Biochemist: The target is a bacterial gamma-glutamylcyclotransferase: MKHPKVWTFFYGSYINLNVLHQVDLVPEHYEVARLNGFDIQIRPLANLVRSDQHCVYGIVATATHDELKRLYAHAEHVLGGVYLPEAVLTVTPDRAIRPALCYISPSMNTKPAANDYIDRIVGPARKFGFPTWYIDRLERFRP

The starting antibody Fv, numbered sequentially along each chain, is: VH: EVQLVQSGPELKKPGASVKVSCKASGYTFTDYTMNWVRQAPGQGLEWMGWIEADTGEPTYADDFKGRFVFSLDTSVSTAYLQISSLKAEDTAVYYCERLGHSSNWGQGTLVTVSS VL: DIQVTQSPSSLSASVGDRVTITCITSTDIGKSLNWYQQKPGKVPKLLISGANKLQPGVPSRFSGSGSGTDFTLTISSLQPEDVATYYCLQLGLEGSTFGQGTKVEIK

Modelled complex:
């Protein structure tokens, strides 16, 4: 029996497909996407806050509910972050609106991000061709 | 049936302006992005940019920032490409394309710029 | 701007041959790549969207594959009506880029 798949917007270290493989999540489909009306924060982990003047770049990828459960259980256990799903509307390269789940932490104690954590976001962001100004913004989160 | 019907060929002198029209039918005009694509004689396809039909927001490829202006008249489901200060190298066929999950092309408009 | 390199620039093959055309992008674009066909004297036509989604009415001998940076259009058994120039189009959030084109001819 086929398990249903949902589109999920990743904006932190999970834009690195190799990191997704750690919990046996291999997306059948993925593409770059932009989420308007949010701003990225990385203190100490990637998170989103609402902002009318900003946008967030990431990837949308297909995943089952079981895969997402494993992934965000991994995030809690290994990274210490508790993330909960919200529904968002992303823009994809074909200029379509793609509804997706987006996992956002409702509370996070503010701390500096680790340099290697920032590297794990910036590296894939360059590979996906995110705008230079956005990559510069990510870099400003380095301690 | 989706159709994009473009205005007829233009013969212009350097320094003049031209406005190419692309009238759409068979779909909800404001639901789709309109691409503009150039093809110089004997050359490949060149993406010029697009215009969002719902907002009128244009995006231009780097080589087309300046003399090239996209616009719309949603009351008649028509997209426009205006080229000012025409140069000989602007001689090309200009296509409109409806961008989406499918693709429909106008028939092309030949613009010839010669002295 | 994302760079797209399409190869070969031209090829000549016999009816029935398998033909492959490649596009390589400078960044990982997932499957955000389209393939177009332009027959001589005609307007371009979308063959494949999303790297591998065959458009309605396109013969099944056409297929697309690839994800990330490397993409291939395949014609499994070339037919006389397939004489055309083929283009890939990389779709991006900030704009798009055509490959240089591949002219396909019959020997």

Where do they meet?

Structural biologist: VL CDR3 lies against target strand residues Val32, Ala33 and Tyr57 and the turn around Pro93. VL CDR1 reaches Tyr30, Glu31, Lys127 and Phe128, while VH surrounds Arg95. All structures and binding effects here are computed, not measured.

Biochemist: What does VH W50M + VH H101Y + VL L93M do?

Structural biologist: VH Trp50 rests against target Arg95, and VH His101 grazes Asp94. VL Leu93 contacts Val32, Ala33, Tyr57, Thr92 and Pro93, and makes a backbone hydrogen bond to Arg95. The combination is predicted to be strongly deleterious. No reliable pose emerges, and no single swap can be blamed.

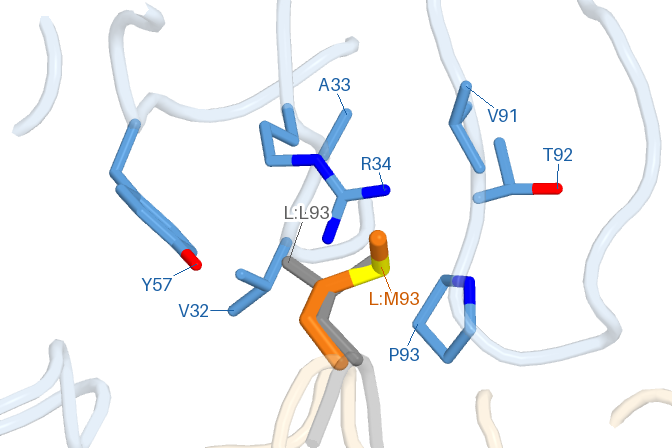
VL L93M near target Val32, Tyr57 and Pro93, with the old side chain gray, the new one orange and target residues blue. Dashes in these pictures mark polar contacts in a single prediction; the text follows the consensus of the predictions, so the two can differ.

Biochemist: And VL L93I alone?

Structural biologist: This replaces the same leucine in the Val32 and Tyr57 patch, and is predicted to be neutral. Isoleucine keeps those contacts and the backbone bond, and also reaches target Arg34 and Val91. Its similar size and hydrophobicity probably suit the patch equally well. Leucine stays.

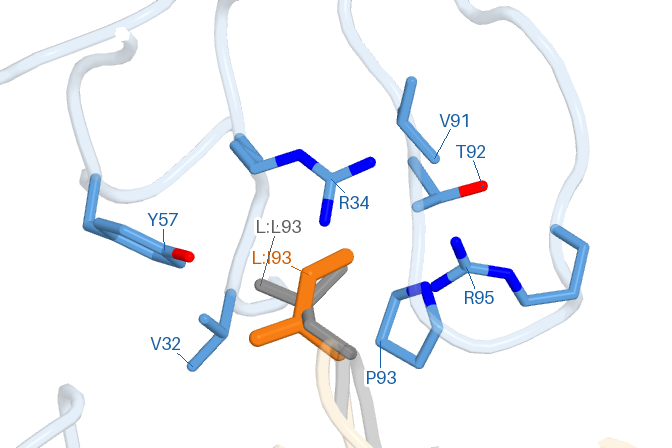
VL L93I with target Val32, Arg34, Tyr57 and Val91.

Biochemist: What about VL T27N?

Structural biologist: VL Thr27 lies against target Phe128 and Gly129. The swap is predicted to improve binding, and this becomes the best design so far. Asparagine keeps that packing and hydrogen-bonds to the backbone of Arg126 and Lys127. An amide suits the exposed backbone at a helix end, though that doesn't establish the bonds as the cause.

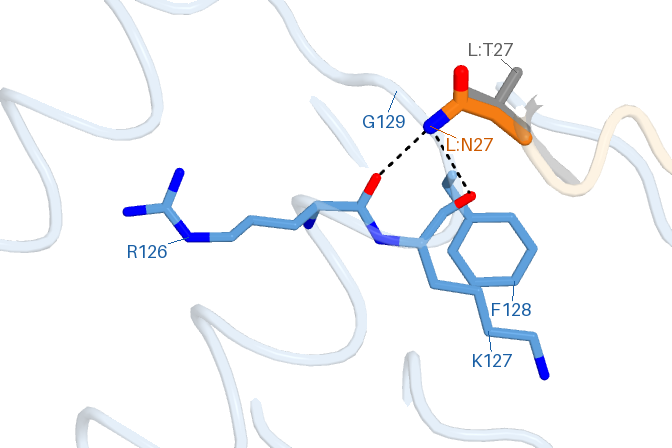
VL T27N with target Arg126, Lys127, Phe128 and Gly129.

Biochemist: How does VL L93E fare?

Structural biologist: It replaces the leucine between target Val32, Tyr57 and Pro93, and is expected to give a much weaker binder. The complex cannot be placed with confidence. Burying a carboxylate in this largely nonpolar patch probably costs too much, even with Arg34 nearby.

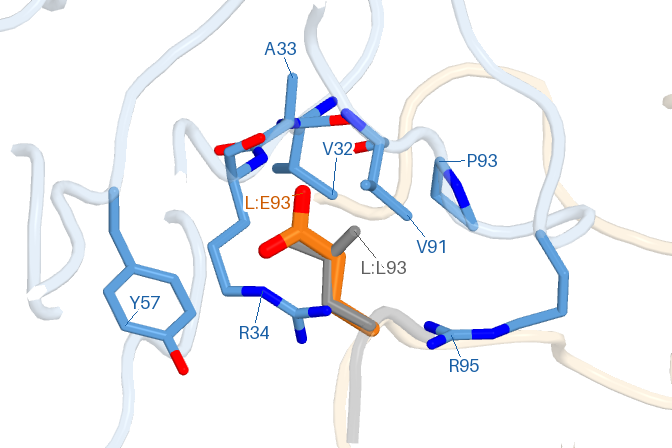
VL L93E laid onto the earlier pose, with target Val32, Arg34, Tyr57 and Pro93.

Biochemist: Next door, VL E94D?

Structural biologist: VL Glu94 forms a salt bridge with target Arg34 and a hydrogen bond with Tyr57. Shortening it is predicted to be neutral. Aspartate preserves both, so either acid seems able to reach. Glutamate is retained.

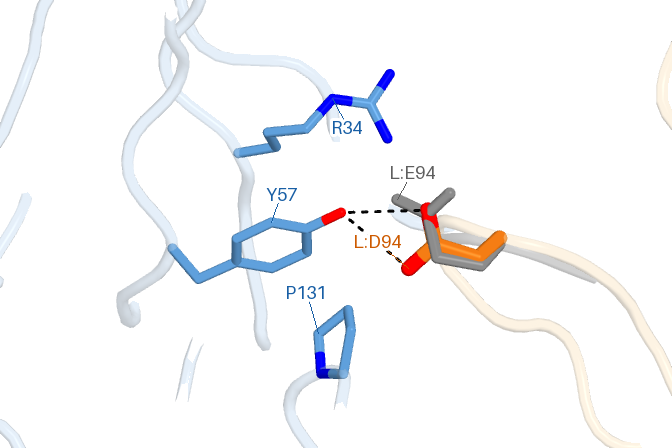
VL E94D with target Arg34, Tyr57 and Pro131.

Biochemist: What happens with VH E52L?

Structural biologist: VH Glu52 makes a salt bridge with target Arg95. Leucine is predicted to impair binding severely, and no dependable pose remains. The likely reason is that the arginine loses its charge partner and faces a hydrocarbon instead.

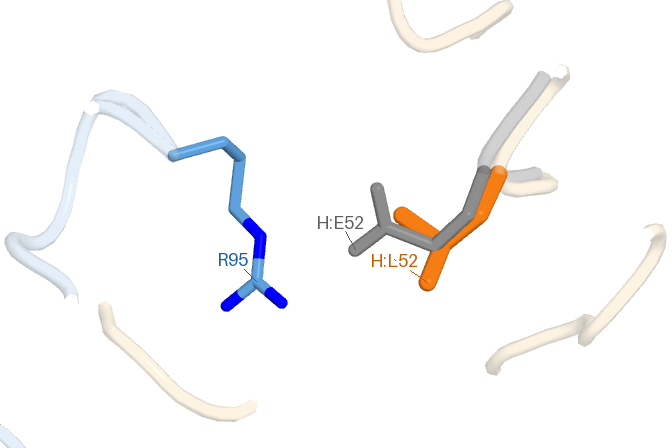
VH E52L with target Arg95.

Biochemist: And VL L93F?

Structural biologist: The leucine again sits on the Val32 patch, with its backbone bonded to target Arg95. This design is expected to be a weaker binder. Phenylalanine still covers the patch, but the backbone bond goes, and neighbouring VL Glu94 loses its bonds to Arg34 and Tyr57. The bulky ring probably displaces the loop.

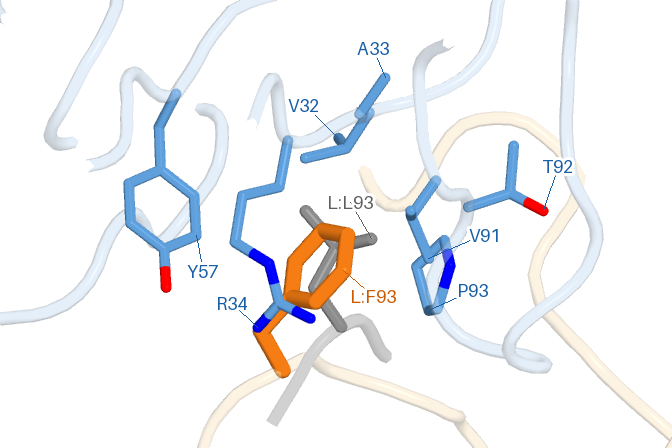
VL L93F with target Val32, Arg34, Tyr57 and Pro93.

Biochemist: What about VH G100L + VL K31G + VL L91M?

Structural biologist: VH Gly100 has no consistent target contact, VL Lys31 brushes Tyr30, and VL Leu91 rests on Pro93. Together the swaps are predicted to be beneficial, and all carry forward in the best design so far. VH Leu100 now meets Ala96, VL Gly31 forms a backbone-to-backbone hydrogen bond with Tyr30, and VL Met91 covers Pro93 and Asp94. Added packing and a closer backbone approach may both help, but the credit cannot be divided.

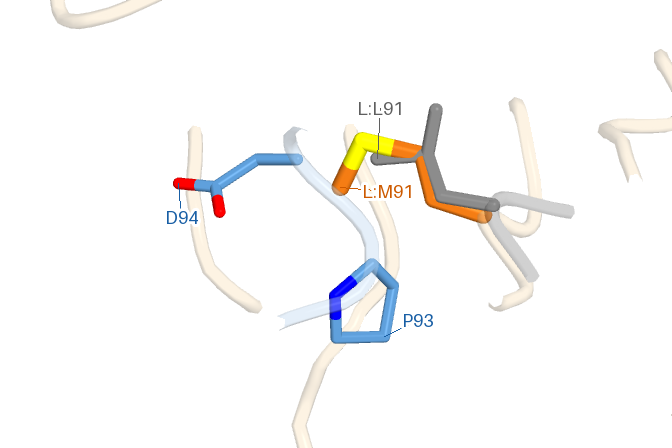
VL L91M with target Pro93 and Asp94.

Biochemist: Then VL G92R?

Structural biologist: VL Gly92 only skims target Pro93. Arginine is predicted to improve binding and joins the best design so far. It too only skims Pro93, although VL Leu93 gains contact with Val91. Replacing glycine might steady the loop, but the contacts don't really explain the result.

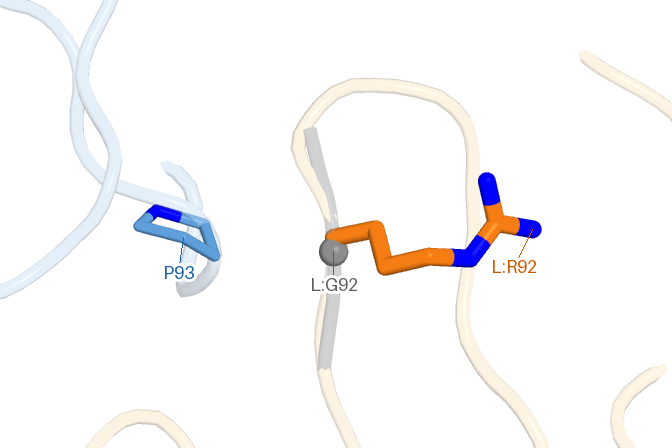
VL G92R with target Pro93.

Biochemist: How about VL N27V?

Structural biologist: VL Asn27 bonds to the backbone of target Arg126 and Lys127 and lies on Phe128 and Gly129. The predicted effect is neutral, so asparagine stays. Valine keeps the packing without the hydrogen bonds. Those bonds therefore seem dispensable, and the contacts leave asparagine's earlier advantage over threonine unexplained.

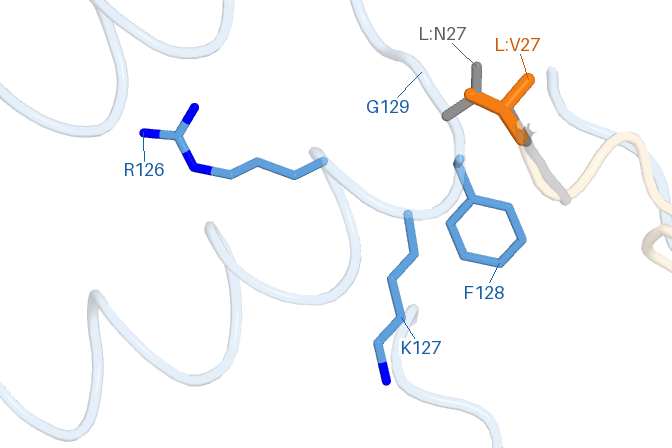
VL N27V with target Arg126, Lys127, Phe128 and Gly129.

Biochemist: And N27T + R92G + L93I, all in VL?

Structural biologist: Asn27 sits at the target's helix end, Arg92 grazes Pro93, and Leu93 fills its patch, now including Arg34 and Val91. A much weaker binder is expected. VL Thr27 loses the hydrogen bonds and Phe128, VL Gly92 still grazes Pro93, and VL Ile93 loses Val32 and Val91. Undoing two favorable swaps plausibly explains much of this, though isoleucine may also fit less well in this setting.

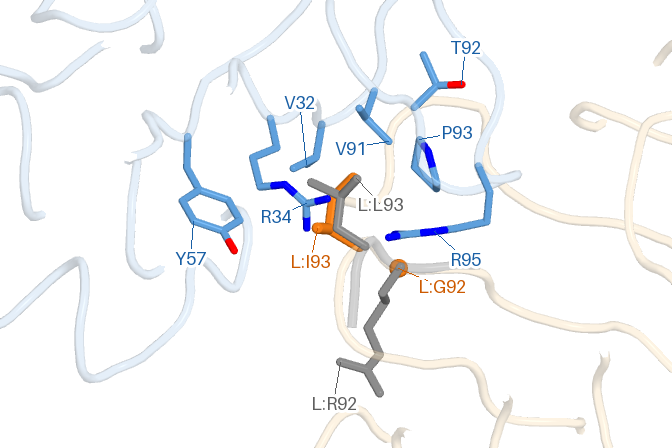
VL L93I and VL R92G with target Val32, Val91, Pro93 and Arg95.

Biochemist: What does VH L100M + VL G30Y + VL M91T do?

Structural biologist: VH Leu100 contacts target Ala96, VL Gly30 lightly touches Tyr30, and VL Met91 covers Pro93 and Asp94. The set is predicted to be highly deleterious, with no trustworthy pose. Tyrosine might crowd the space glycine leaves, and threonine might lose packing, but neither swap is isolated.

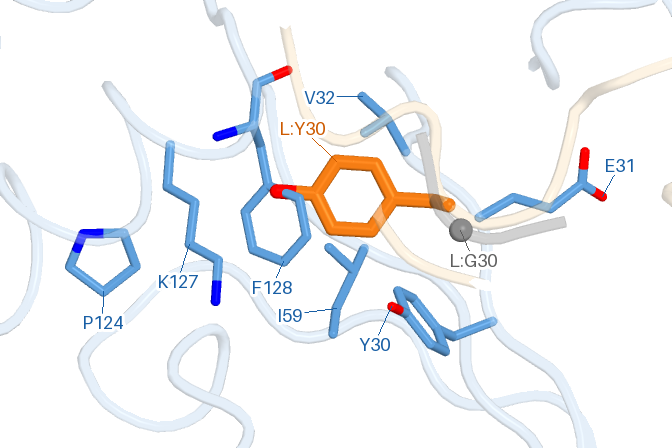
VL G30Y laid onto the earlier pose, with target Tyr30, Val32, Lys127 and Phe128.

Biochemist: What about VL D28E?

Structural biologist: VL Asp28 hydrogen-bonds to target Tyr30, pairs backbones with Lys127, and nestles against both and Phe128. The longer acid is predicted to impair binding. Glutamate keeps all those contacts, but VL Asn27 loses Phe128. The extra length may nudge the loop, though the contacts give little explanation.

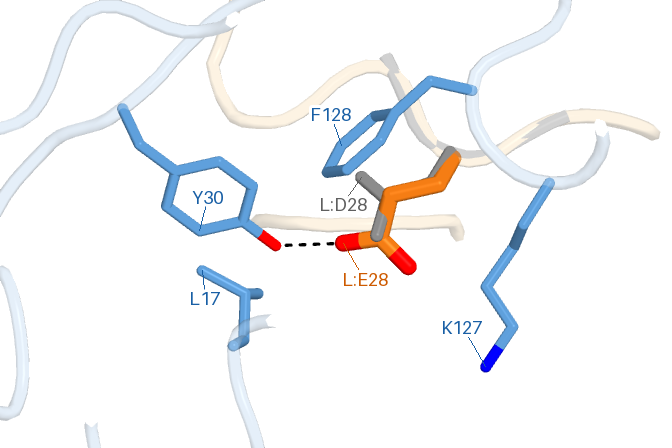
VL D28E with target Leu17, Tyr30, Lys127 and Phe128.

Biochemist: And VH L100Y + VL L93E + VL E94G?

Structural biologist: VH Leu100 meets target Ala96, and VL Leu93 occupies the Val32 patch. VL Glu94 now bonds to Tyr57 and touches Pro131, without its earlier salt bridge. Binding is predicted to be greatly impaired, and the pose becomes uncertain. VL L93E was very unfavorable alone and may suffice to explain this, so we learn little about the others.

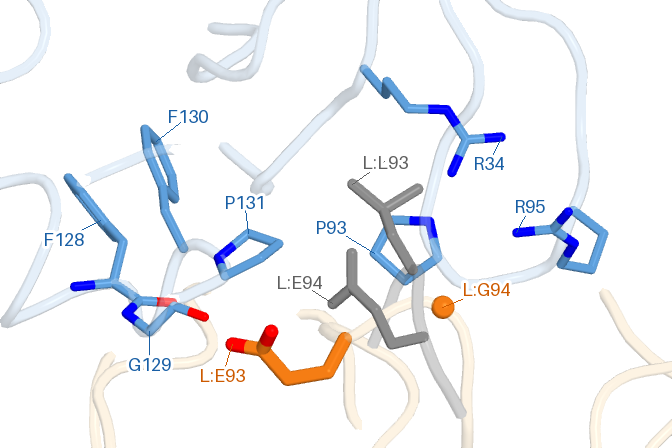
VL L93E and VL E94G laid onto the earlier pose, with target Arg34, Pro93, Arg95 and Pro131.

Biochemist: How does VH L100R + VL D28R + VL L93V fare?

Structural biologist: The old residues contact target Ala96, the Tyr30 and Lys127 region, and the Val32 patch, respectively. This is expected to be a far weaker binder. VH Arg100 only brushes Asp94 through Ile97, VL Arg28 loses the Tyr30 bond, and VL Val93 no longer reaches Val32, Tyr57 or Val91. VL Asn27 and Gly31 also lose their earlier hydrogen bonds, though Asn27 finds the Phe128 backbone. Positive charges near target Arg95 and Lys127, and an underfilled patch, could all contribute.

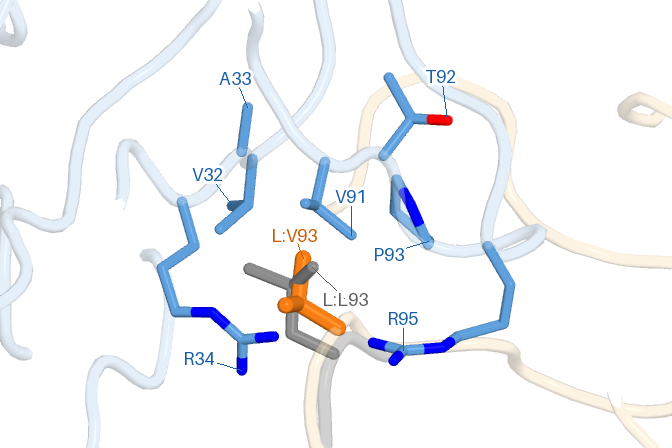
VL L93V with target Val32, Ala33, Val91 and Pro93.

Biochemist: Which design is best overall?

Structural biologist: The one with VH G100L + VL T27N + VL K31G + VL L91M + VL G92R, predicted to bind far better than the start, with a confident interface: VH: EVQLVQSGPELKKPGASVKVSCKASGYTFTDYTMNWVRQAPGQGLEWMGWIEADTGEPTYADDFKGRFVFSLDTSVSTAYLQISSLKAEDTAVYYCERLLHSSNWGQGTLVTVSS VL: DIQVTQSPSSLSASVGDRVTITCITSNDIGGSLNWYQQKPGKVPKLLISGANKLQPGVPSRFSGSGSGTDFTLTISSLQPEDVATYYCLQMRLEGSTFGQGTKVEIK

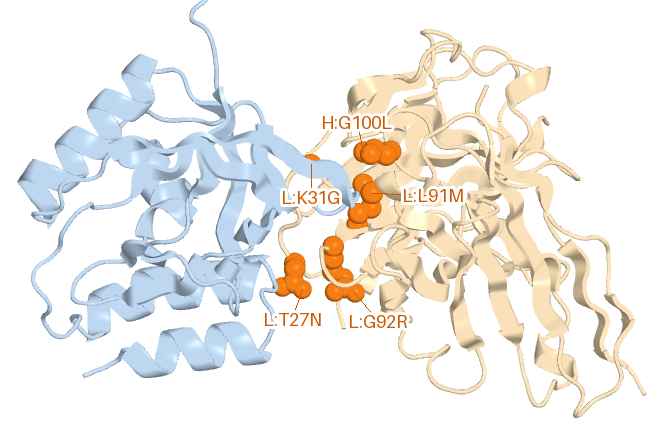
The whole final complex, with the target pale blue, the binder pale orange and side chains that differ from the start as orange spheres.

Biochemist: So what does this target want?

Structural biologist: The predictions favor leucine at VL 93, on the Val32 and Tyr57 patch, with isoleucine tolerated in the starting design. They favor an acid at VH 52 facing Arg95, flanked by VH Thr33 and Trp50, and the short aspartate at VL 28 against Tyr30. Either acid serves at VL 94, and asparagine or valine at VL 27. Arginine is preferred to glycine at VL 92, for unclear reasons. VH Leu100, VL Gly31 and VL Met91 are supported as a group. The predictions argue against an acid or a bulky ring at VL 93, lengthening VL 28, and leaving target Arg95 without its charge partner.